# Fitting a minibinder to a Bacteroidales DUF4296 protein

The surface this binder covers is made of helices and neighboring loops, where exposed hydrophobic side chains lie among charged and polar groups. It belongs to a DUF4296 domain-containing protein from Bacteroidales, and the 93-residue minibinder meets it mainly with β-strands.

Target sequence: MKLKLKTIFFSAVILFSFFTCKGENYEIQKNRELLKDYFLCCCMYYGFKSTDLGNIDRSKSVYFDVLNYSLPALQKVDSLANNFISTIEISSYENKDSKNIIILSIEEYKSKRVDQFIKSMDIYMIKETLIRGEE

Starting binder sequence: MAASAELEAKLVKLGPDLFVVAEVPKSELAEELLEALRKRPMRVEIKVEGEEKPFPAQAFLDERGGRATIQAYLKDATLKLDSGEKPVKMRIV

Predicted structure:
Amino acid sequence: MKLKLKTIFFSAVILFSFFTCKGENYEIQKNRELLKDYFLCCCMYYGFKSTDLGNIDRSKSVYFDVLNYSLPALQKVDSLANNFISTIEISSYENKDSKNIIILSIEEYKSKRVDQFIKSMDIYMIKETLIRGEE
Amino acid sequence: MAASAELEAKLVKLGPDLFVVAEVPKSELAEELLEALRKRPMRVEIKVEGEEKPFPAQAFLDERGGRATIQAYLKDATLKLDSGEKPVKMRIV
Repeated sequence: MKLKLKTIFFSAVILFSFFTCKGENYEIQKNRELLKDYFLCCCMYYGFKSTDLGNIDRSKSVYFDVLNYSLPALQKVDSLANNFISTIEISSYENKDSKNIIILSIEEYKSKRVDQFIKSMDIYMIKETLIRGEE
Repeated sequence: MAASAELEAKLVKLGPDLFVVAEVPKSELAEELLEALRKRPMRVEIKVEGEEKPFPAQAFLDERGGRATIQAYLKDATLKLDSGEKPVKMRIV
């Protein structure tokens, strides 16, 4: 009796601890993915800001409702995207000036460089959930 | 009703987007206000010199050590910033 009860209690504590840790890691990963998506939206903004698309699209600002980071993280990610876009050279193709903005931004978005940078923004995470303040 | 306060803040540009940030020691905030900010984002009004009506926004609390940072995104603002930062007032409702 006592051994079985201690085993059940120990097993329940282990399961609860695992579930709790998994929940925190999920929220951290979700926050990182949202900030990484924000980076891509910043790339689209800076890449196309001189075009009609730059004037019409509002995807960048939509993320301010869901990002769980303090402003310094947003500023650093915004700067990372702007600097990246500024490095995209004009491609000489059949004597025409062109840029491969979208494909290069997708490649950078998927890169280890961006993954590592986004992880380094963890210190700016706001621990409270962003959305649950309504009544 | 939660407690209310008016804070010195700054308007910050982030690409085309405008944010308002107030940084204060936690000791300068009423305990009731700090507790309310911890529970949920709060409605604020941003008063900008030269504008007749305040701008509504939702403000979020970020606590670090003994300091509180209250930040809000300013939707539908068409304000121009030449220097990147401008003093404004944030009234927490």

All structures and binding effects here are computed, not measured. Each variant is built on the best design so far, and its substitutions are carried forward only if it improves on that design. Substitutions always refer to the binder.

## The strands over target F64 and L71

Does F19E together with R38L make the binder–target association less stable? Yes, association is predicted to become far less stable, and the starting design stays. Binder F19, on strand 2, rests against target F64, L71 and L74, while R38, on helix 1, has no lasting contact. The variant cannot be placed reliably on the target. Putting a charged glutamate into a hydrophobic patch is the likelier cause, although the substitutions are not tested separately.

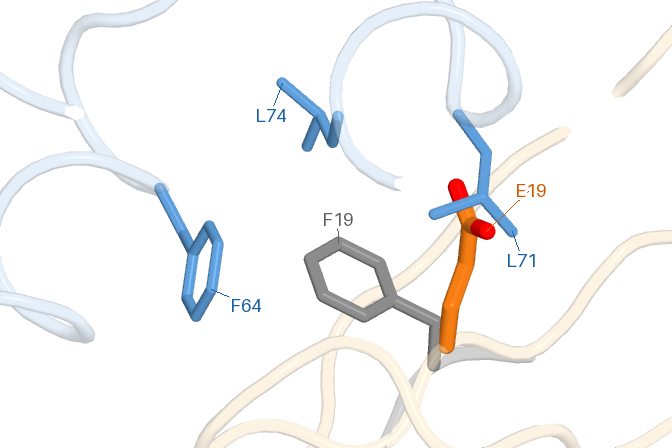
F19E laid onto the earlier pose, with the old side chain in gray, the new one in orange, and target F64, L71 and L74 in blue. Throughout, dashed lines are the polar contacts of just the one model drawn; the text follows the consensus of the predictions, so the two can differ.

If K39D and Y73I were adopted, would they be worth keeping? No, predicted binding declines sharply. Binder K39, on helix 1, only grazes target R132, whereas Y73, on strand 5, lies against target S61 and F64. With both replaced, no convincing binding arrangement emerges. A short, branched isoleucine may fit poorly there, but the charge reversal at position 39 could also contribute.

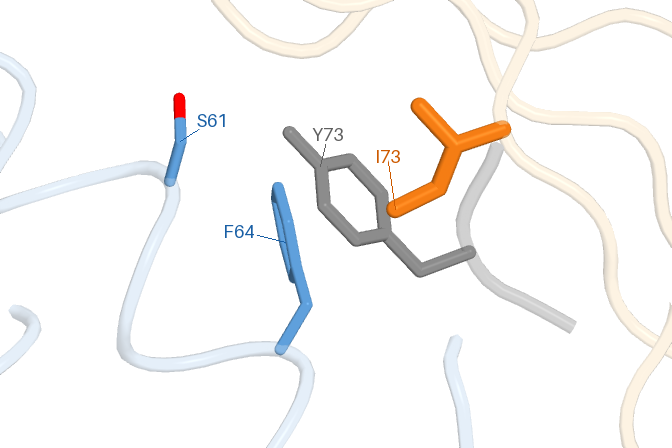
Y73I beside target S61 and F64.

How does the F60M variant fare against the target compared with the best design so far? It is predicted to fare better, and F60M is carried forward. The phenylalanine on binder strand 4 has no consistent partner on the target, but the methionine settles against target I126. Its flexible chain probably reaches a hydrophobic surface that the rigid ring cannot.

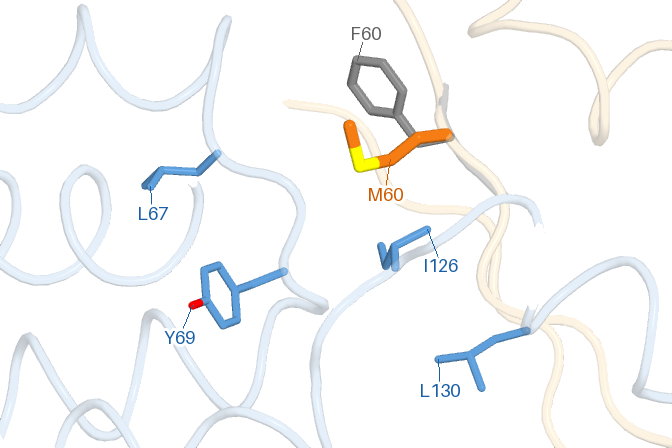
F60M among target L67, Y69, I126 and L130.

Is F19N with Y73D positive, negative or null for affinity? Strongly negative, by the prediction, so neither is kept. The binder's rings at these positions cover target S61, F64, L71 and L74, and without them the model finds no dependable placement. Small polar side chains probably leave this largely greasy surface poorly covered, though the share of each substitution is unknown.

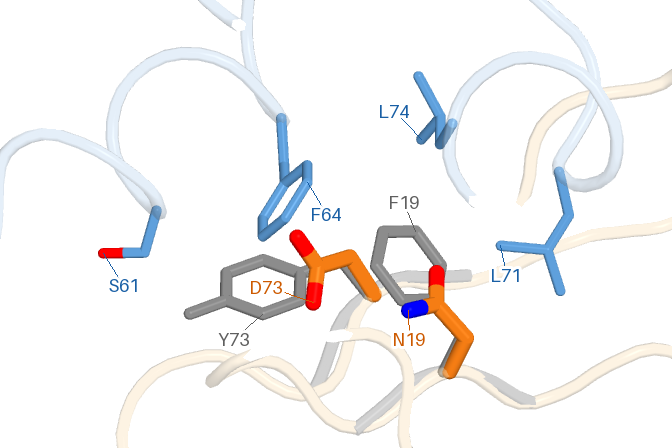
Y73D and F19N laid onto the earlier pose, with target S61, F64, L71 and L74.

## The binder's loop at P16 and strand 4

Which binds more strongly, the variant with P16M and D62T or the best design so far? The existing design does, by a wide computed margin. Binder P16 sits in a loop against target Y45 and K60, and D62, on strand 4, meets target S70 and I126. The variant has no well-defined position on the target. Losing proline may loosen the loop, and threonine may suit the other site poorly, but these effects cannot be separated.

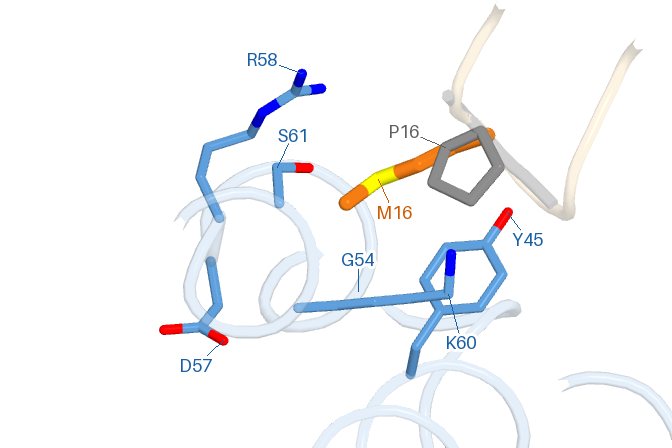
P16M near target Y45, D57, R58, K60 and S61.

Does E63Y make the association less stable? No, modelled stability is about the same, so E63 stays. This glutamate on binder strand 4 makes no regular contact, while the tyrosine leans on target L130. An added contact need not bring a gain, perhaps because this one involves a loop at the rim of the site.

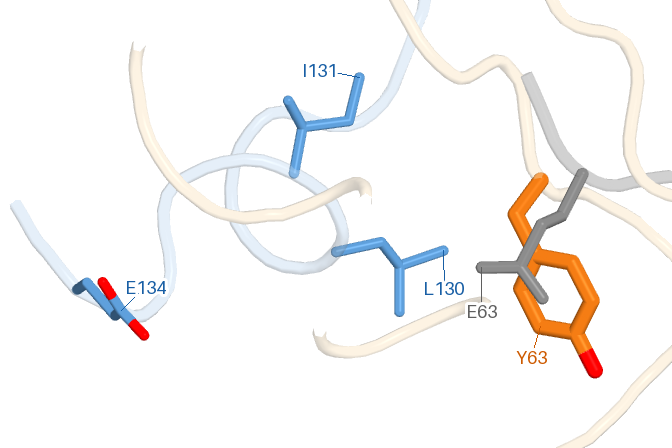
E63Y near target L130, I131 and E134.

## The hydrophobic patch and its borders

Would F19W and R64L be worth keeping for binding purposes? No, binding is expected to decline steeply. Binder F19 fits against target F64, L71 and L74, and R64, on strand 4, hydrogen-bonds to the backbone of target I123 and M125. No trustworthy complex is obtained for the variant. Tryptophan may be too bulky for the patch, and a leucine side chain cannot donate hydrogen bonds, so either could be responsible.

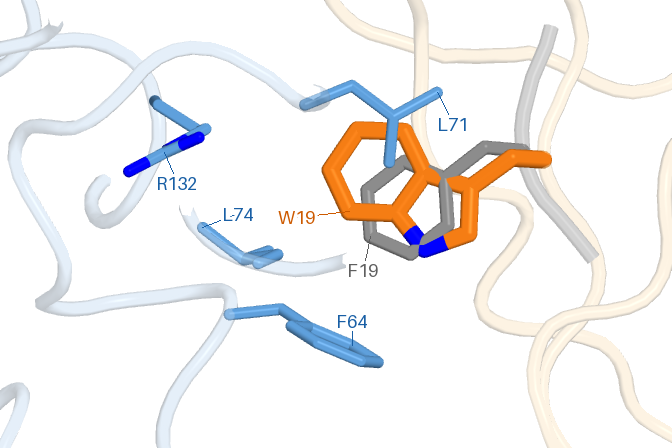
F19W with target F64, L71, L74 and R132.

How does F19H alone fare against the best design so far? It fares worse in the prediction, and F19 stays. Histidine still touches target F64 and L71 but loses L74. This single substitution suggests that a ring alone is not enough: phenylalanine, larger and less polar, seems the better match for these hydrophobic neighbors.

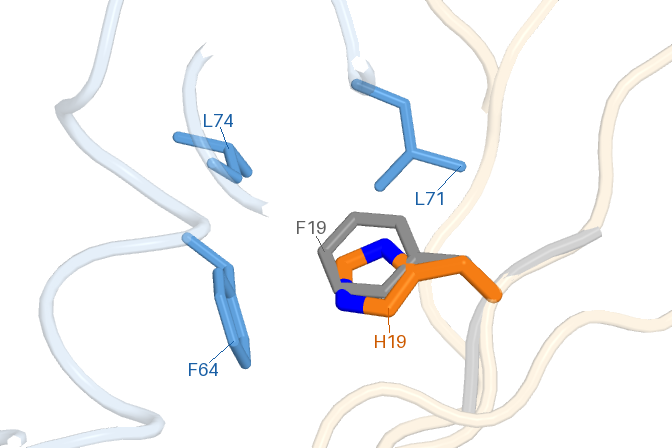
F19H beside target F64, L71 and L74.

Is Y73F positive, negative or null for affinity? Null, most likely, as computed, and it is not adopted. Phenylalanine lies against target S61 and F64 just as tyrosine does. The two differ only by a hydroxyl group, which therefore appears to add little here.

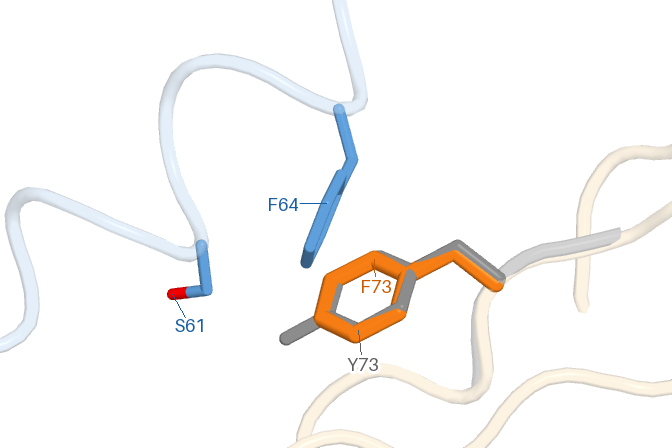
Y73F beside target S61 and F64.

Which binds more strongly, the variant with L14R and K75R or the best design so far? The existing design is predicted to bind far more strongly. Binder L14, on strand 1, nestles among target F64, L74, Q75 and D78, and its backbone hydrogen-bonds to target K60. Binder K75, in a loop, forms a salt bridge with target D65. The variant finds no reliable seat. Since K75R preserves the charge, the likelier trouble is a long, charged arginine in leucine's partly hydrophobic niche.

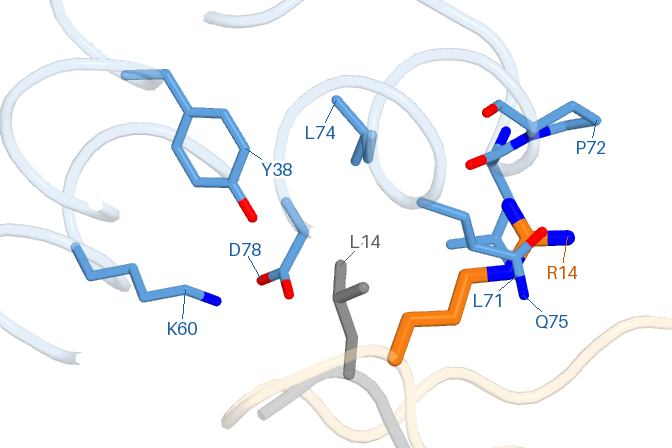
L14R laid onto the earlier pose, with target K60, L71, L74, Q75 and D78.

Do K26R and D62L make the association less stable? Yes, far less stable in the model, and both are dropped. Binder position 26, in a loop, engages the target with neither side chain. Leucine at 62 still meets target S70 and I126, but the binder shifts. Its L14 leaves target F64, its Q71 loses a hydrogen bond to the backbone of target Y69, and its K75 parts from target D65. A small polar residue at 62 may help keep the sheet aligned, although D62L is not tested alone.

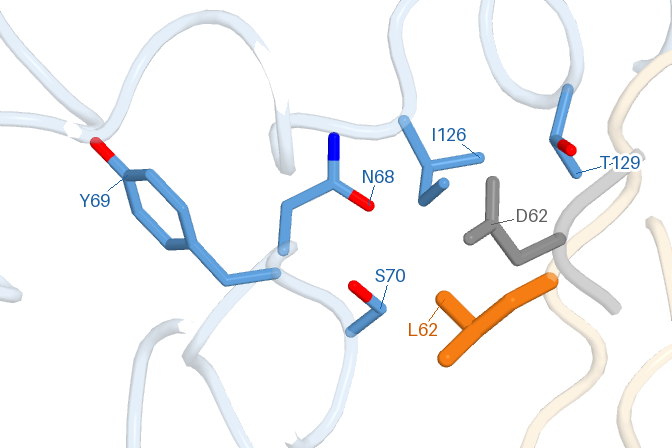
D62L among target N68, Y69, S70, I126 and T129.

If L14I and Y73Q were adopted, would they be worth keeping? Yes, predicted binding improves, and both are carried forward. Isoleucine retains the backbone hydrogen bond to target K60 and the contacts with L74, Q75 and D78, but gives up F64. Glutamine stays against target F64 and adds a hydrogen bond to the backbone of S61.

Nearby, binder D17 trades its contact with target F64 for a contact and hydrogen bond with S61, binder M60 gains target F64, and binder F19 loses target L74. Better polar pairing around S61 may explain the gain, but neither substitution can take the credit alone.

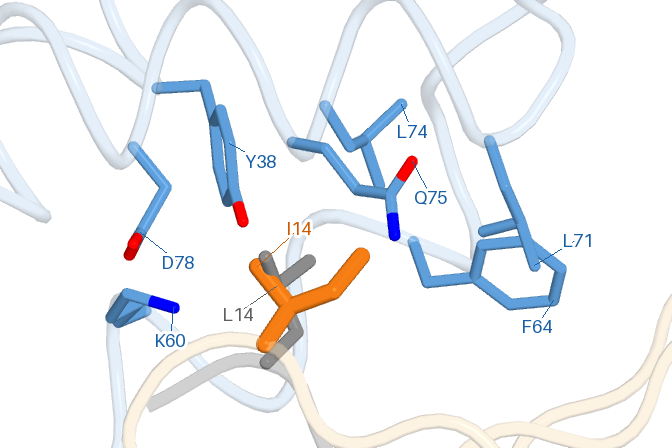
L14I among target K60, F64, L74, Q75 and D78.

## Strand 4 and the target's loops

How does the variant with V12L and M60R fare against the best design so far? It is computed to fare better, and both substitutions are kept. Binder V12, on strand 1, has no persistent contact at this stage, and leucine only brushes target Q75. Arginine at 60 gives up methionine's contact with target I126, stays against F64, and hydrogen-bonds to the backbone of F64, L67 and Y69.

Binder D62 and Q71 also gain hydrogen bonds to target S70, while Q71 loses its bond to target Y69 and binder V21 leaves target L71. Arginine is well suited to reaching exposed backbone carbonyls, which makes it the more plausible contributor, though its effect is not isolated.

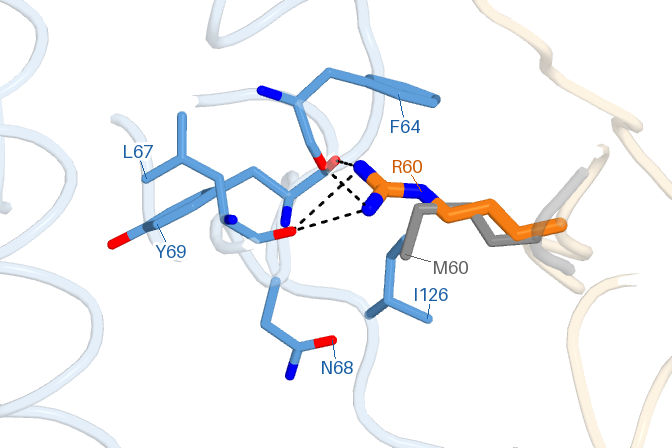
M60R among target F64, L67, N68, Y69 and I126.

Is E63K positive, negative or null for affinity? Negative, according to the prediction, so E63 remains. Where glutamate has no regular partner, lysine lightly touches target E134 and E135. The binder moves, and its D62 and Q71 lose their hydrogen bonds to target S70. Because E63Y removes the negative charge without evident cost in an earlier design, the new positive charge may be the problem, perhaps by drawing the binder toward the target's acidic tail.

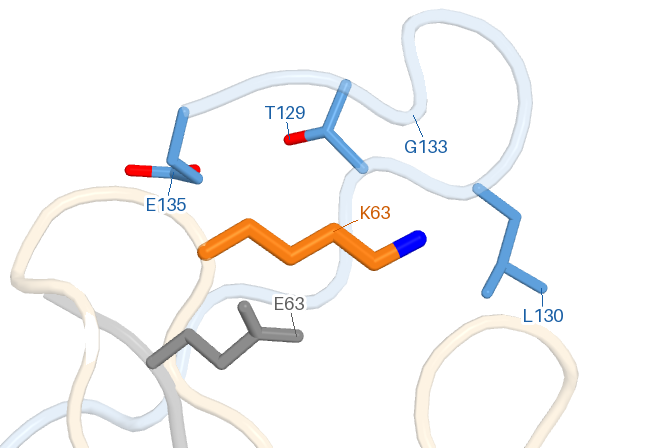
E63K with the old binder laid onto the new pose, near target T129, L130, G133 and E135.

## Around the binder's sheet and helix

Which binds more strongly, the R43P variant or the best design so far? Neither; they look equivalent in the model, and R43 stays. This position on binder strand 3 holds no contact with the target before or after. Proline often disrupts strands, but no binding penalty is predicted here.

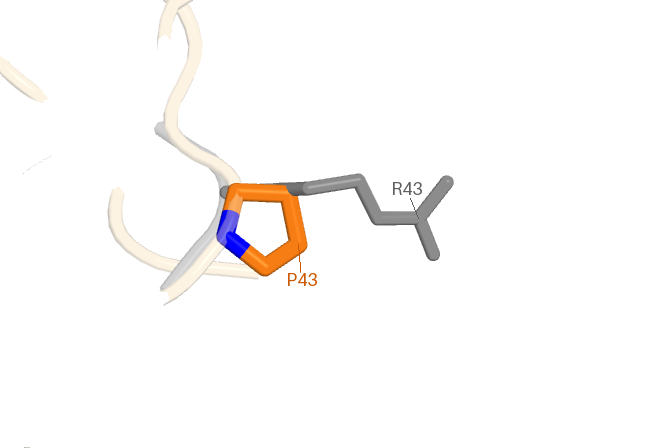
R43P, with no target residue close enough to be drawn.

Does V88A make the association less stable? No, predicted stability is about the same, and V88 is retained. Neither valine nor alanine at this site on binder strand 6 engages the target, which probably explains why trimming the side chain matters so little.

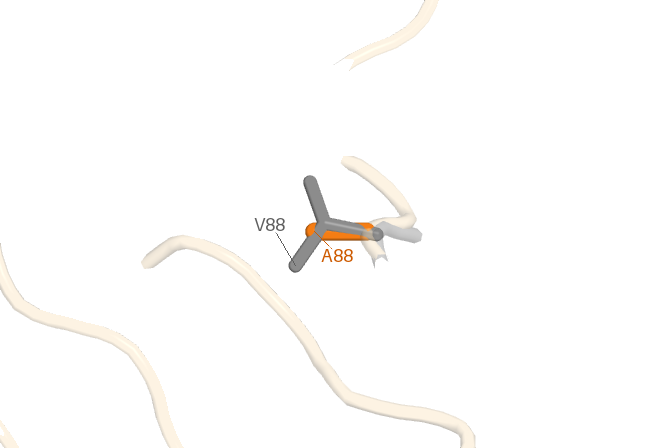
V88A, with no target residue near enough to appear.

Would E49P and S83G be worth keeping? Not especially; computed binding barely changes, so they are left out. Both sit in binder loops and have no sustained contact with the target in either form. Binder R60 picks up a contact with target I126, without apparent benefit.

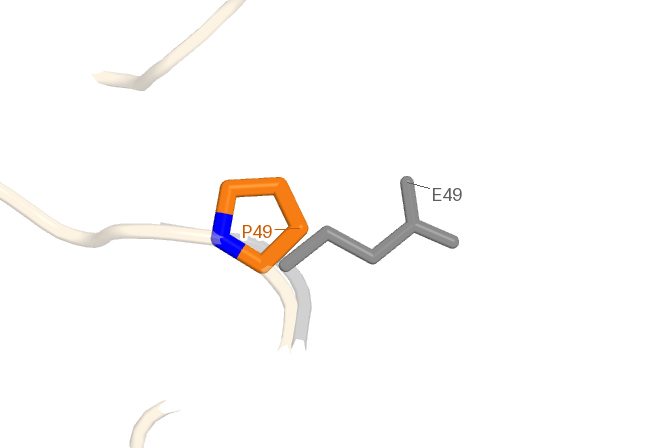
E49P, with no target residue within drawing range.

How does R38A fare against the best design so far? It is predicted to fare about equally and is not adopted. In this design, arginine on binder helix 1 skims target T129 and L130, and alanine loses that touch, while binder R60 again gains target I126. The arginine's glancing contacts seem dispensable.

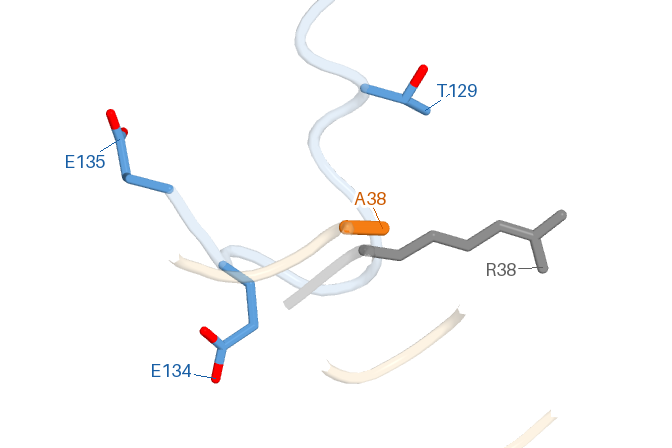
R38A with target T129, E134 and E135.

Is E63N with A72W positive, negative or null for affinity? Negative, as modelled, and neither is kept. Unlike glutamate, asparagine grazes target K127, T129 and L130. On binder strand 5, A72 just reaches target F64, and tryptophan makes only faint contact with F64 and L71.

The binder shifts so that its L12 meets target L71 and P72, and its K13 backbone hydrogen-bonds to target Q75. In exchange, target K60 loses its hydrogen bond with binder I14, its contact with P16 and its salt bridge with D17. The bulky tryptophan may push the sheet out of place, though the asparagine could also play a part.

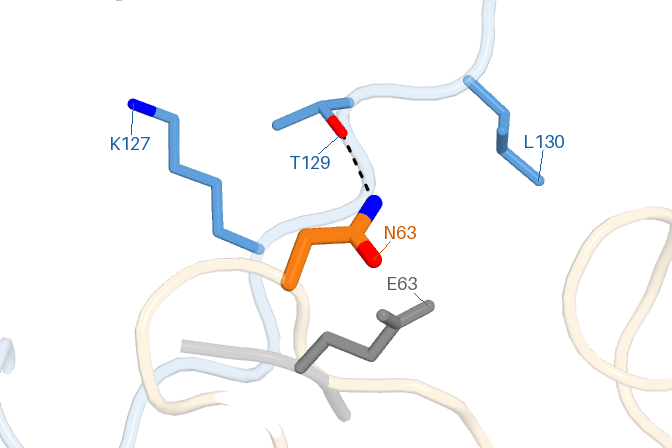
E63N with the old binder laid onto the new pose, near target K127, T129 and L130.

## The whole interface

The best design overall carries V12L, L14I, Y73Q and F60R, the last reached by way of methionine. It is predicted to bind far better than the starting design, and its interface is modelled with confidence.

Final binder sequence: MAASAELEAKLLKIGPDLFVVAEVPKSELAEELLEALRKRPMRVEIKVEGEEKPFPAQARLDERGGRATIQAQLKDATLKLDSGEKPVKMRIV

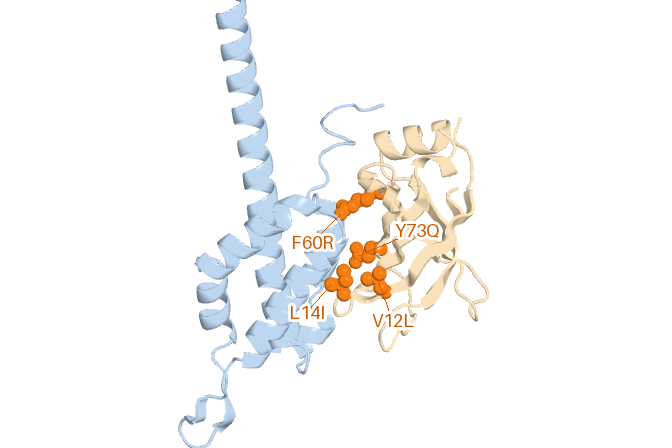
The final complex, with the target in pale blue, the binder in pale orange, and side chains that differ from the start as orange spheres.

What does this target want from a binder? The predictions favor closely fitted hydrophobic side chains at the center: phenylalanine at binder position 19 against target F64 and L71, and isoleucine or leucine at 14 against target L74, Q75 and D78.

Around them, they favor long polar side chains that reach the target's backbone. Binder R60 bonds to target F64, L67 and Y69, binder Q73 to target S61, and binder R64 to target I123, Y124 and M125. Binder D62 and Q71 hold target S70. Binder P16 and the acidic D17 meet target K60, while the basic binder K75 pairs with target D65. Support for these choices comes from paired substitutions or modelled contacts, so their individual worth is less certain than that of F19.

The predictions argue against histidine at binder position 19 and lysine at 63. With the same caution about pairs, they also disfavor other polar or oversized residues at 19, arginine at 14, isoleucine or aspartate at 73, tryptophan at 72, and the replacements tried for P16, D62 and R64. They give no reward for the changes tried solely away from the target, and they favor preserving the bonds to target K60 and S70 over adding light contacts at the rim.